Reading the interface of a minibinder against a streptococcal LacI-type protein

The surface this binder covers has two parts: a strand whose backbone is open for pairing, and beside it a largely hydrophobic patch formed by helices and neighbouring strands. It belongs to an HTH lacI-type domain-containing protein from Streptococcus.

Target sequence: MTNIREIAKLSGYSVSNVSRVLNNHPYVSDEAREKILQIVRELDYTPNLVAKELSLGNTYKVGVVIPHVRHTYFTKLINGMLDQAQRSAYNLLLLPSQYDKELELQYLEQLRGQAFDHLIFTSRSIGLETIASYAKYGNIVCLETVNHSQLSSVYVDRKPACREAFR

Starting binder, 81 residues: KRIVIAIDDGGIRIYNDDGDETTFDLDSDDSDSSSSDSDDSFSEKFMKAAKKITPDGDPVIWIFAAAAVIGAAQQYDDLNQ

Computed backbone of the complex, before any changes:
Amino acid sequence: MTNIREIAKLSGYSVSNVSRVLNNHPYVSDEAREKILQIVRELDYTPNLVAKELSLGNTYKVGVVIPHVRHTYFTKLINGMLDQAQRSAYNLLLLPSQYDKELELQYLEQLRGQAFDHLIFTSRSIGLETIASYAKYGNIVCLETVNHSQLSSVYVDRKPACREAFR
Amino acid sequence: KRIVIAIDDGGIRIYNDDGDETTFDLDSDDSDSSSSDSDDSFSEKFMKAAKKITPDGDPVIWIFAAAAVIGAAQQYDDLNQ
């Protein structure tokens, strides 16, 4: 298995220089860049995504809490998000809840543990004060109007009939 | 910072707790922007509007959340009649 230390050894450059080349950093000589990239191609090296996520402090994941995955409304919400996810570096984690407050709390604990960077509640059963106490661990958005100074909200300002169907 | 995004028939309003507000008009009067103004990307138009309100943040969650709500509202209108 190829790692950054092996590339540094084969190229004769420091791990720092190899890292700069792999991240397209501008303060590397053209000679070093060309040699390092040649070795990367010859070894078919691919950076470890988990190690990259730890180094950047970002999982590139958005958790989406969904009470009922088979309801047409929630399916439509998911479809809208999927269209955007295909154009971004982020993946969606679908988190079924069935309005179970304990399961919703487990997903908030996963945000605290950095299993994902952001959390979207399409709907919820858990109290807003509980959700707000987790807002310091990552961005949390509720897809409903919320009356809370620490919680973000995205909603349709006019009343669509489908919102009434879901409670 | 808390962000609120309200979406209606013609536009998107984005505001924060400090009273800063910006709007993202869904009509075709975006010709005044010099950035890539292809109508191919909702996220690029949204990002320009959102950067005035969330310059420090990663806008991806807002893009996903807005797209979800718009998508659900549009598909429901098709089923409504």

At the start, the binder's first strand runs along target residues 152 to 157, and its second helix lies across the patch, near target L77, M81, Q84 and V141. Nothing here is measured: the structures are computed, and every effect on binding is a judgement drawn from how a predictive model rates the interface. Mutations are always in the binder, and each mutant is compared with the parent sequence, the best design up to that point.

1. Q: What does I3S+V4L+I5H do to the first strand? A: It is predicted to weaken binding greatly. In the parent sequence, I3 and I5 pair through their backbones with target S153, and I5 also pairs with target Y155 and rests against V154. The mutant has no reliable placement, so its contacts cannot be read. Replacing strand-favouring isoleucines with polar residues may destabilize the strand.

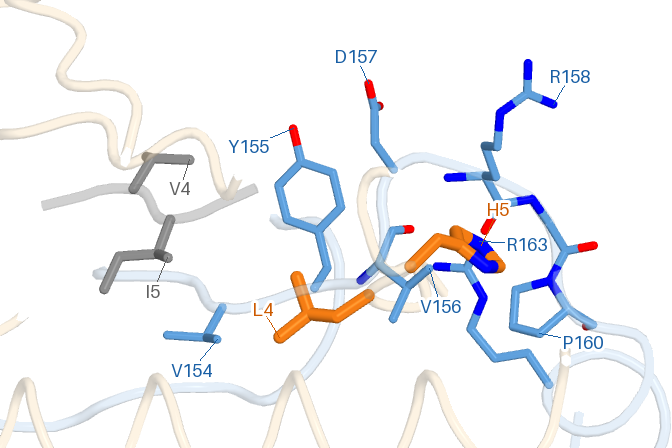
I5H and V4L, laid onto the parent's pose near target V154 to R158, with old side chains gray, new ones orange and target residues blue. The close-ups each come from a single predicted structure, whose polar contacts are dashed; the text counts only contacts that most of the models share.

2. Q: How does F42L+F64V+A68L, spanning both helices, compare? A: It ranks lower, and the pose shifts. F64 lies against target V62, Q84, A85, Y90 and L92, whereas V64 meets I120, V141 and V154. L68 keeps target L77 but trades M81 for L143 and V154, and L42 loses a faint touch on target Q84. Shrinking one helix side chain while enlarging another probably reseats the helix.

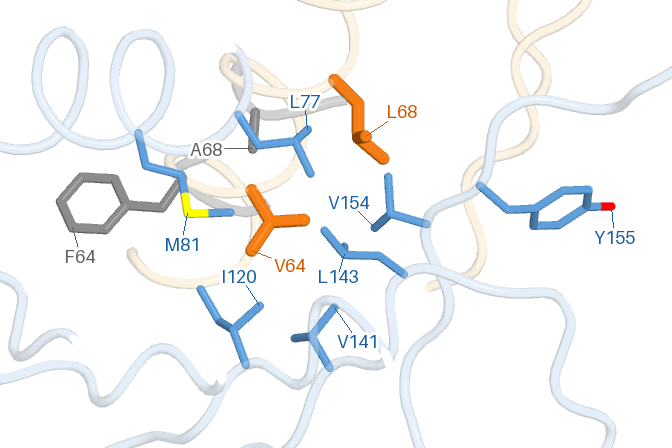
F64V and A68L among target L77, M81, I120, V141, L143 and V154.

3. Q: What follows from V4W+I7S in the first strand? A: The pair is predicted to be very damaging. Where V4 only grazes the target, W4 lies against target Y155 and hydrogen-bonds to it. But S7 loses the backbone pairing with target Y155 and D157, and binder R2 loses its hold on target H148 to Q150. A new side-chain contact seems unable to compensate for a frayed strand.

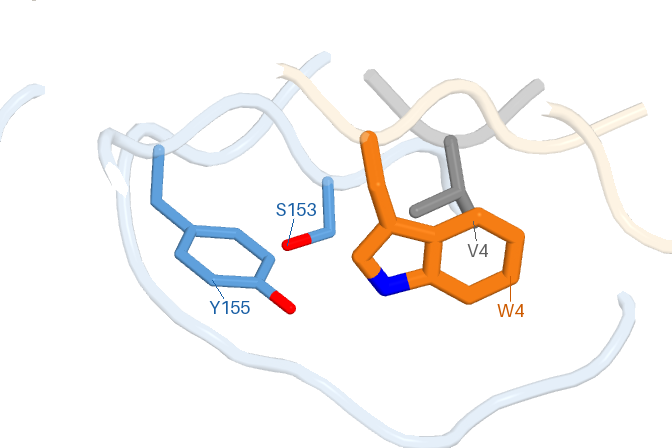
V4W beside target S153 and Y155.

4. Q: And K1R+Y15F+I63V, each a swap for a similar residue? A: These are predicted to be harmless, with no clear gain. Residue 1 still brushes target S152, residue 15 has no lasting contact in either form, and V63 rests on target Q84 as I63 does. The parent sequence stays.

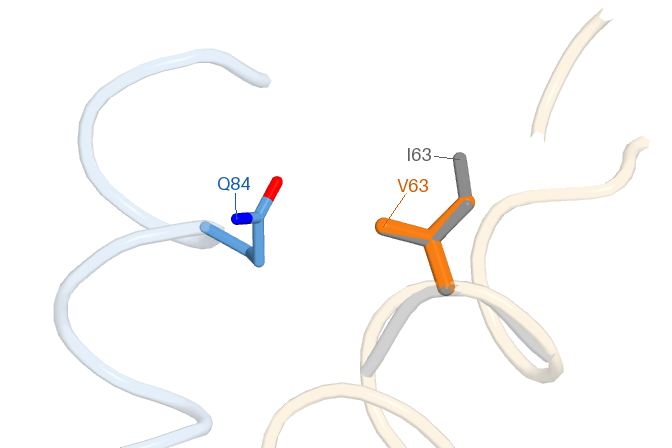
I63V next to target Q84.

5. Q: Where does I7F+D58Q+I61T rank? A: It ranks lower. F7 keeps the strand pairing and adds contact with target V156, but Q58 loses the hydrogen bond from D58 to target Y90. I61 reaches target H118, I120, N139 and V141; T61 keeps only H118 of these and picks up V62. A small polar threonine plausibly covers this hydrophobic spot poorly, though the lost bond may matter too.

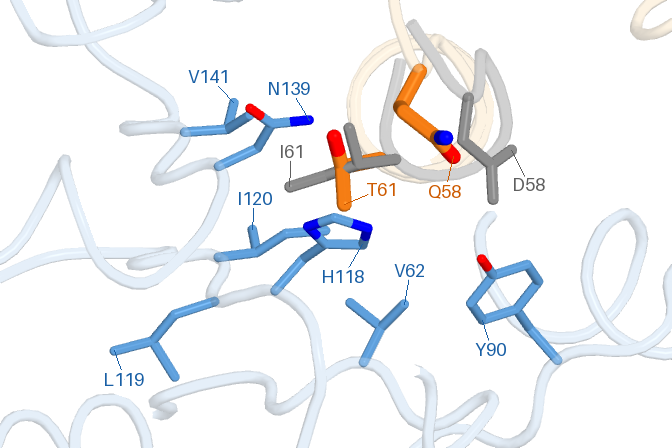
I61T and D58Q with target V62, Y90, H118, I120, N139 and V141.

6. Q: What comes of A67L+V69A in the second helix? A: The pair is predicted to be tolerated, leaving the parent sequence in place. L67 lies on target Q84, as alanine does. A69 gives up valine's close fit against target L143 and V154 to V156, while binder I7 and A73 now reach target V156. Those neighbours may make up the difference.

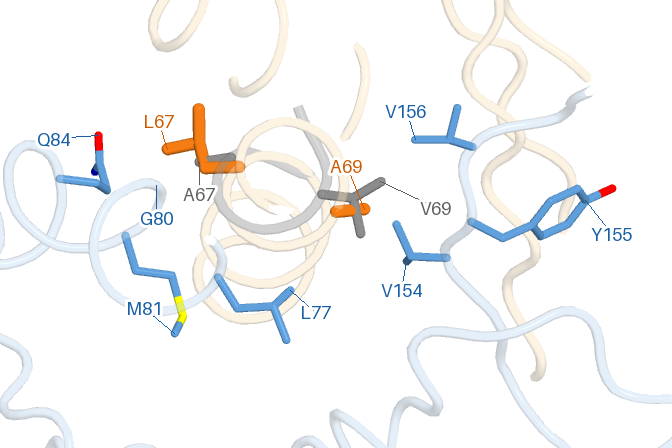
V69A and A67L near target L77, Q84 and V154 to V156.

7. Q: What about I63L+A66N in the same helix? A: It is predicted to weaken binding. The contacts do not show why: residue 63 still sits on target Q84, and residue 66 still only skims target V154. Asparagine suits helices less well than alanine, so the cost may lie within the binder.

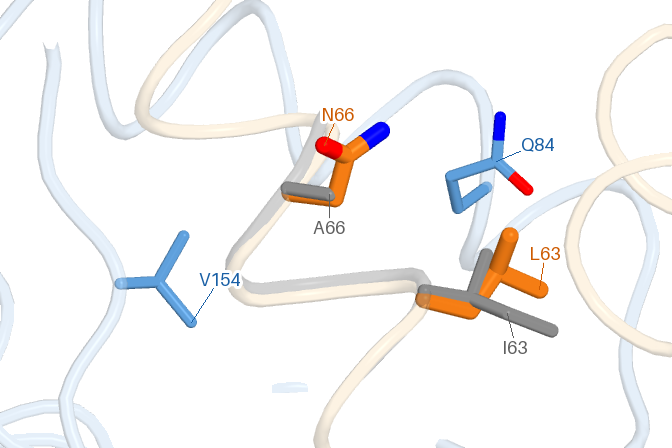
I63L and A66N with target Q84 and V154.

8. Q: How does V4N+F64L fare? A: It is predicted to strengthen binding and becomes the parent sequence. N4 hydrogen-bonds to the backbone of target S153, which valine's side chain cannot do. L64 keeps target V62, Q84 and A85 while letting go of Y90 and L92, and binder Y15 gains a hydrogen bond to target Y155. Leucine may be long enough to hold the site that valine leaves in mutant 2, but the credit belongs to the pair.

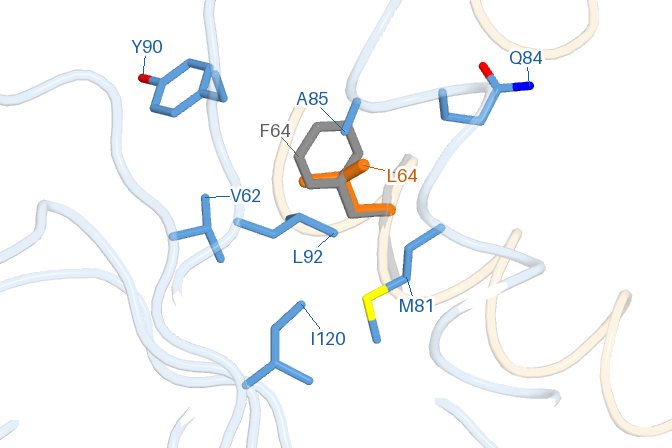
F64L among target V62, Q84, A85, Y90 and L92.

9. Q: What is the effect of A65V+A72R+Q75D along the second helix? A: It is predicted to be harmful, despite new contacts. V65 extends beyond target V154 to I120, V141 and L143, and D75 forms a salt bridge with target K76. R72 keeps target Y73 and L77 but loses K76, perhaps repelled by its like charge. Valine and aspartate are also poor helix formers, which may offset their gains.

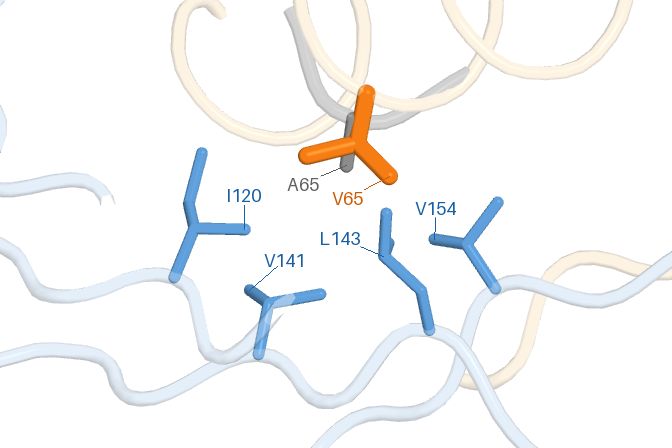
A65V facing target I120, V141, L143 and V154.

10. Q: How does I7R+A72L+D77Y score against the parent sequence? A: It ranks far lower. R7 loses the backbone pairing with target Y155 and D157, and Y77 loses the salt bridge from binder D77 to target R158. L72, like arginine before it, drops target K76, so size may matter more than charge there. With binder R2 also losing contacts, the strand seems to loosen at both ends.

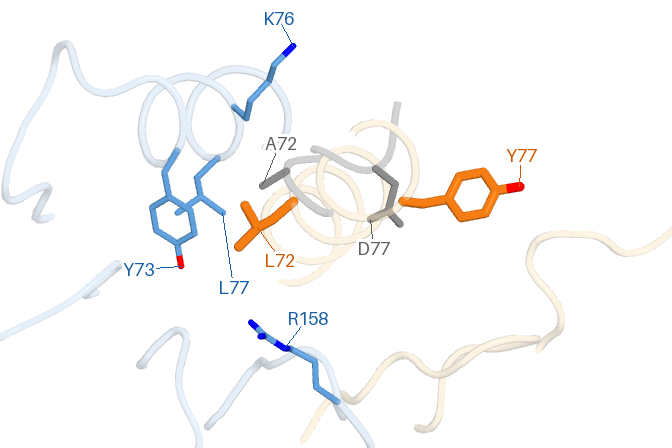
A72L and D77Y near target Y73, K76, L77 and R158.

11. Q: What does R2P+T22E+I63S bring? A: It is predicted to be advantageous, and all three mutations pass into the parent sequence. P2 gives up arginine's hydrogen bonds to the backbone of target V146 and H148 and settles against Q150 and L151. S63 stays on target Q84 and adds a hydrogen bond to it, as does binder S43. Residue 22 has no lasting target contact either way. A rigid proline before the strand and a hydroxyl beside the glutamine could each help, but neither is tested alone.

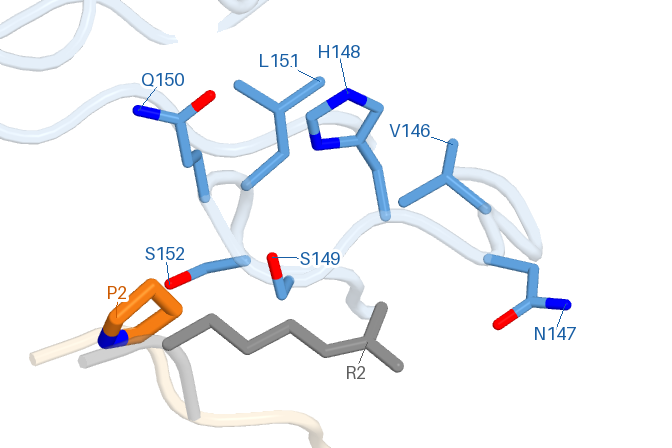
R2P alongside target V146 to S152.

12. Q: What happens with I61H+S63Q+A68H? A: It is predicted to weaken binding sharply. Q63 retains the hydrogen bond to target Q84, but H61 loses target V62 and I120. H68 adds target T122 and L143 to alanine's L77 and M81, and bonds to the L77 backbone. Burying polar rings among hydrophobic side chains is probably costly, and, as with leucine in mutant 2, position 68 may lack room.

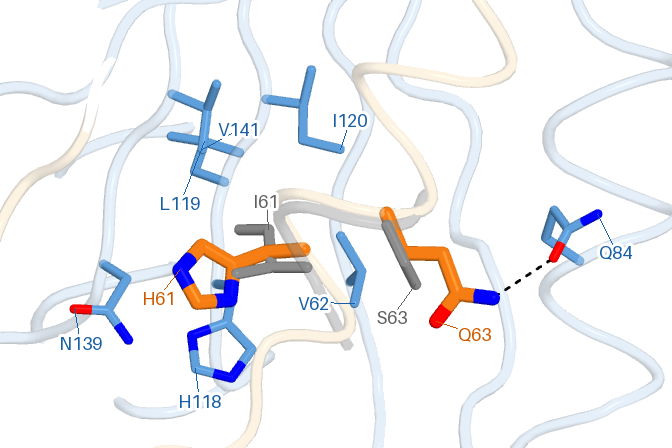
I61H and S63Q with target V62, Q84, H118, I120, N139 and V141.

13. Q: How is I3M+V60K judged? A: It is predicted to be harmless but no better, so it is not kept. M3 preserves the backbone bonds to target S152 and S153. K60 lies against target S88 and Y90 as valine does, presumably using its hydrocarbon stem and leaving its charge in water.

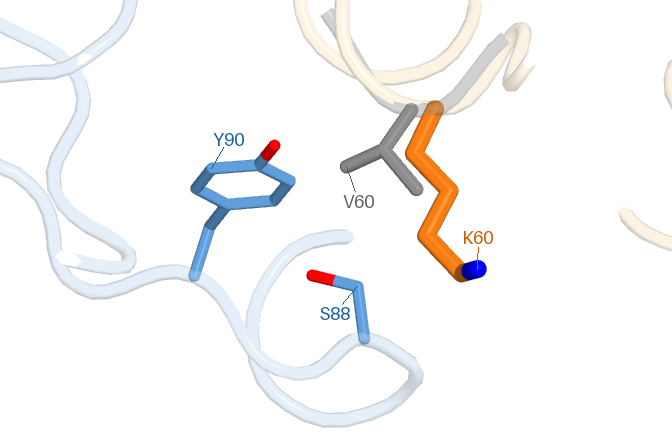
V60K beside target S88 and Y90.

14. Q: What is the verdict on I7T+M47L+A66Q? A: The set is predicted to be very harmful, and the contacts explain little. T7 keeps the strand pairing, Q66 only skims target V154, and L47 loses a faint touch on target Q84. The salt bridge from binder R13 to target D157 disappears, but it also does so in the tolerated mutant 13. The changes may instead disturb the binder's own core.

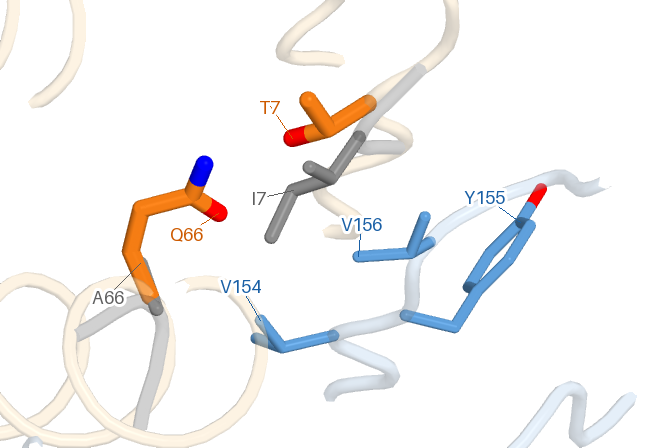
I7T and A66Q near target V154, Y155 and V156.

15. Q: Where does I3M+Y15R+F42L land? A: It ranks much lower. M3 again keeps its backbone bonds, and its tolerance in mutant 13 points to the other mutations. R15 loses the hydrogen bond from Y15 to target Y155, L42 loses the contact of F42 with target Q84, and binder N4 lets go of the target S153 backbone. The aromatic rings may support the binder's fold as well as its interface.

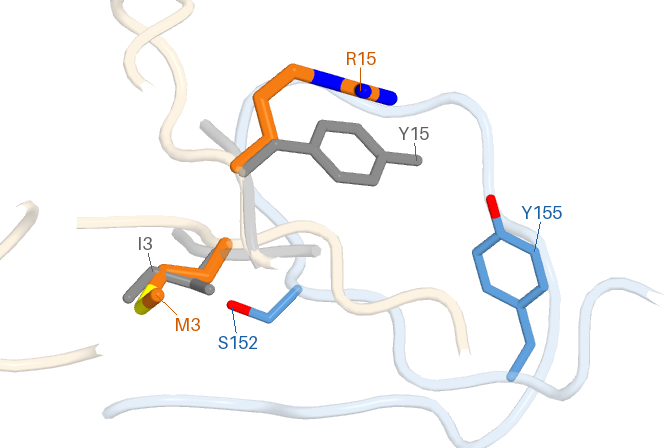
I3M and Y15R with target S152 and Y155.

16. Q: What does S33L+D39N do in the binder's loop? A: It is predicted to leave binding about the same. Neither position has a lasting contact with the target before or after, which fits the lack of change. The parent sequence stays.

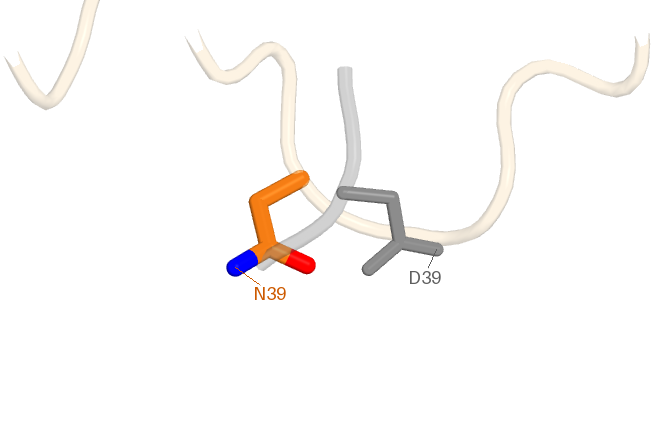
D39N, with no target residue close enough to be drawn.

The best design overall is mutant 11, which carries R2P+V4N+T22E+I63S+F64L. It ranks higher than the start, and its interface is predicted with confidence.

Final binder: KPINIAIDDGGIRIYNDDGDEETFDLDSDDSDSSSSDSDDSFSEKFMKAAKKITPDGDPVIWSLAAAAVIGAAQQYDDLNQ

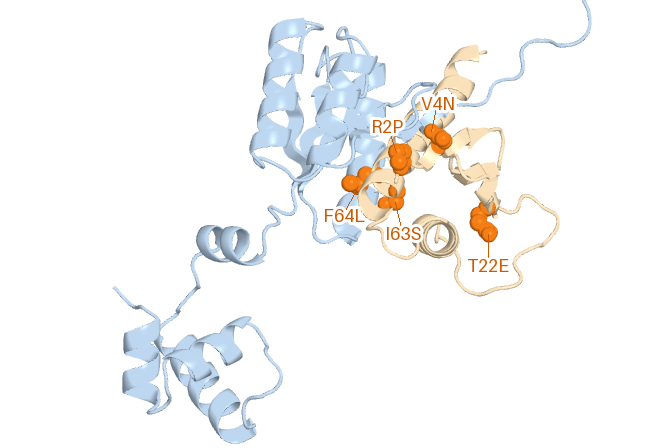
The whole final complex, with the target pale blue, the binder pale orange and side chains that differ from the start as orange spheres.

What, then, does this target want? The predictions favor a binder strand whose positions 3, 5 and 7 pair with target S152 to D157. Hydrophobic side chains suit them: isoleucine or methionine at 3, and isoleucine at 5 and 7. Around the strand, the favored design has proline at 2, asparagine at 4 bonding to target S153, and tyrosine at 15 bonding to target Y155.

On the helix, the predictions favor isoleucine at 61 and leucine at 64 against the hydrophobic patch, alanines at 65, 66, 68 and 72, and serine at 63 beside target Q84, with F42 nearby and D58 bonding to target Y90. Positions 60, 67 and 69 have some latitude. Because mutations come in groups, each preference is an inference. The changes to avoid are those that accompany weaker predicted binding: replacing I7, placing polar residues at 5 or 61, and enlarging those alanines, even when the larger side chain touches more of the target.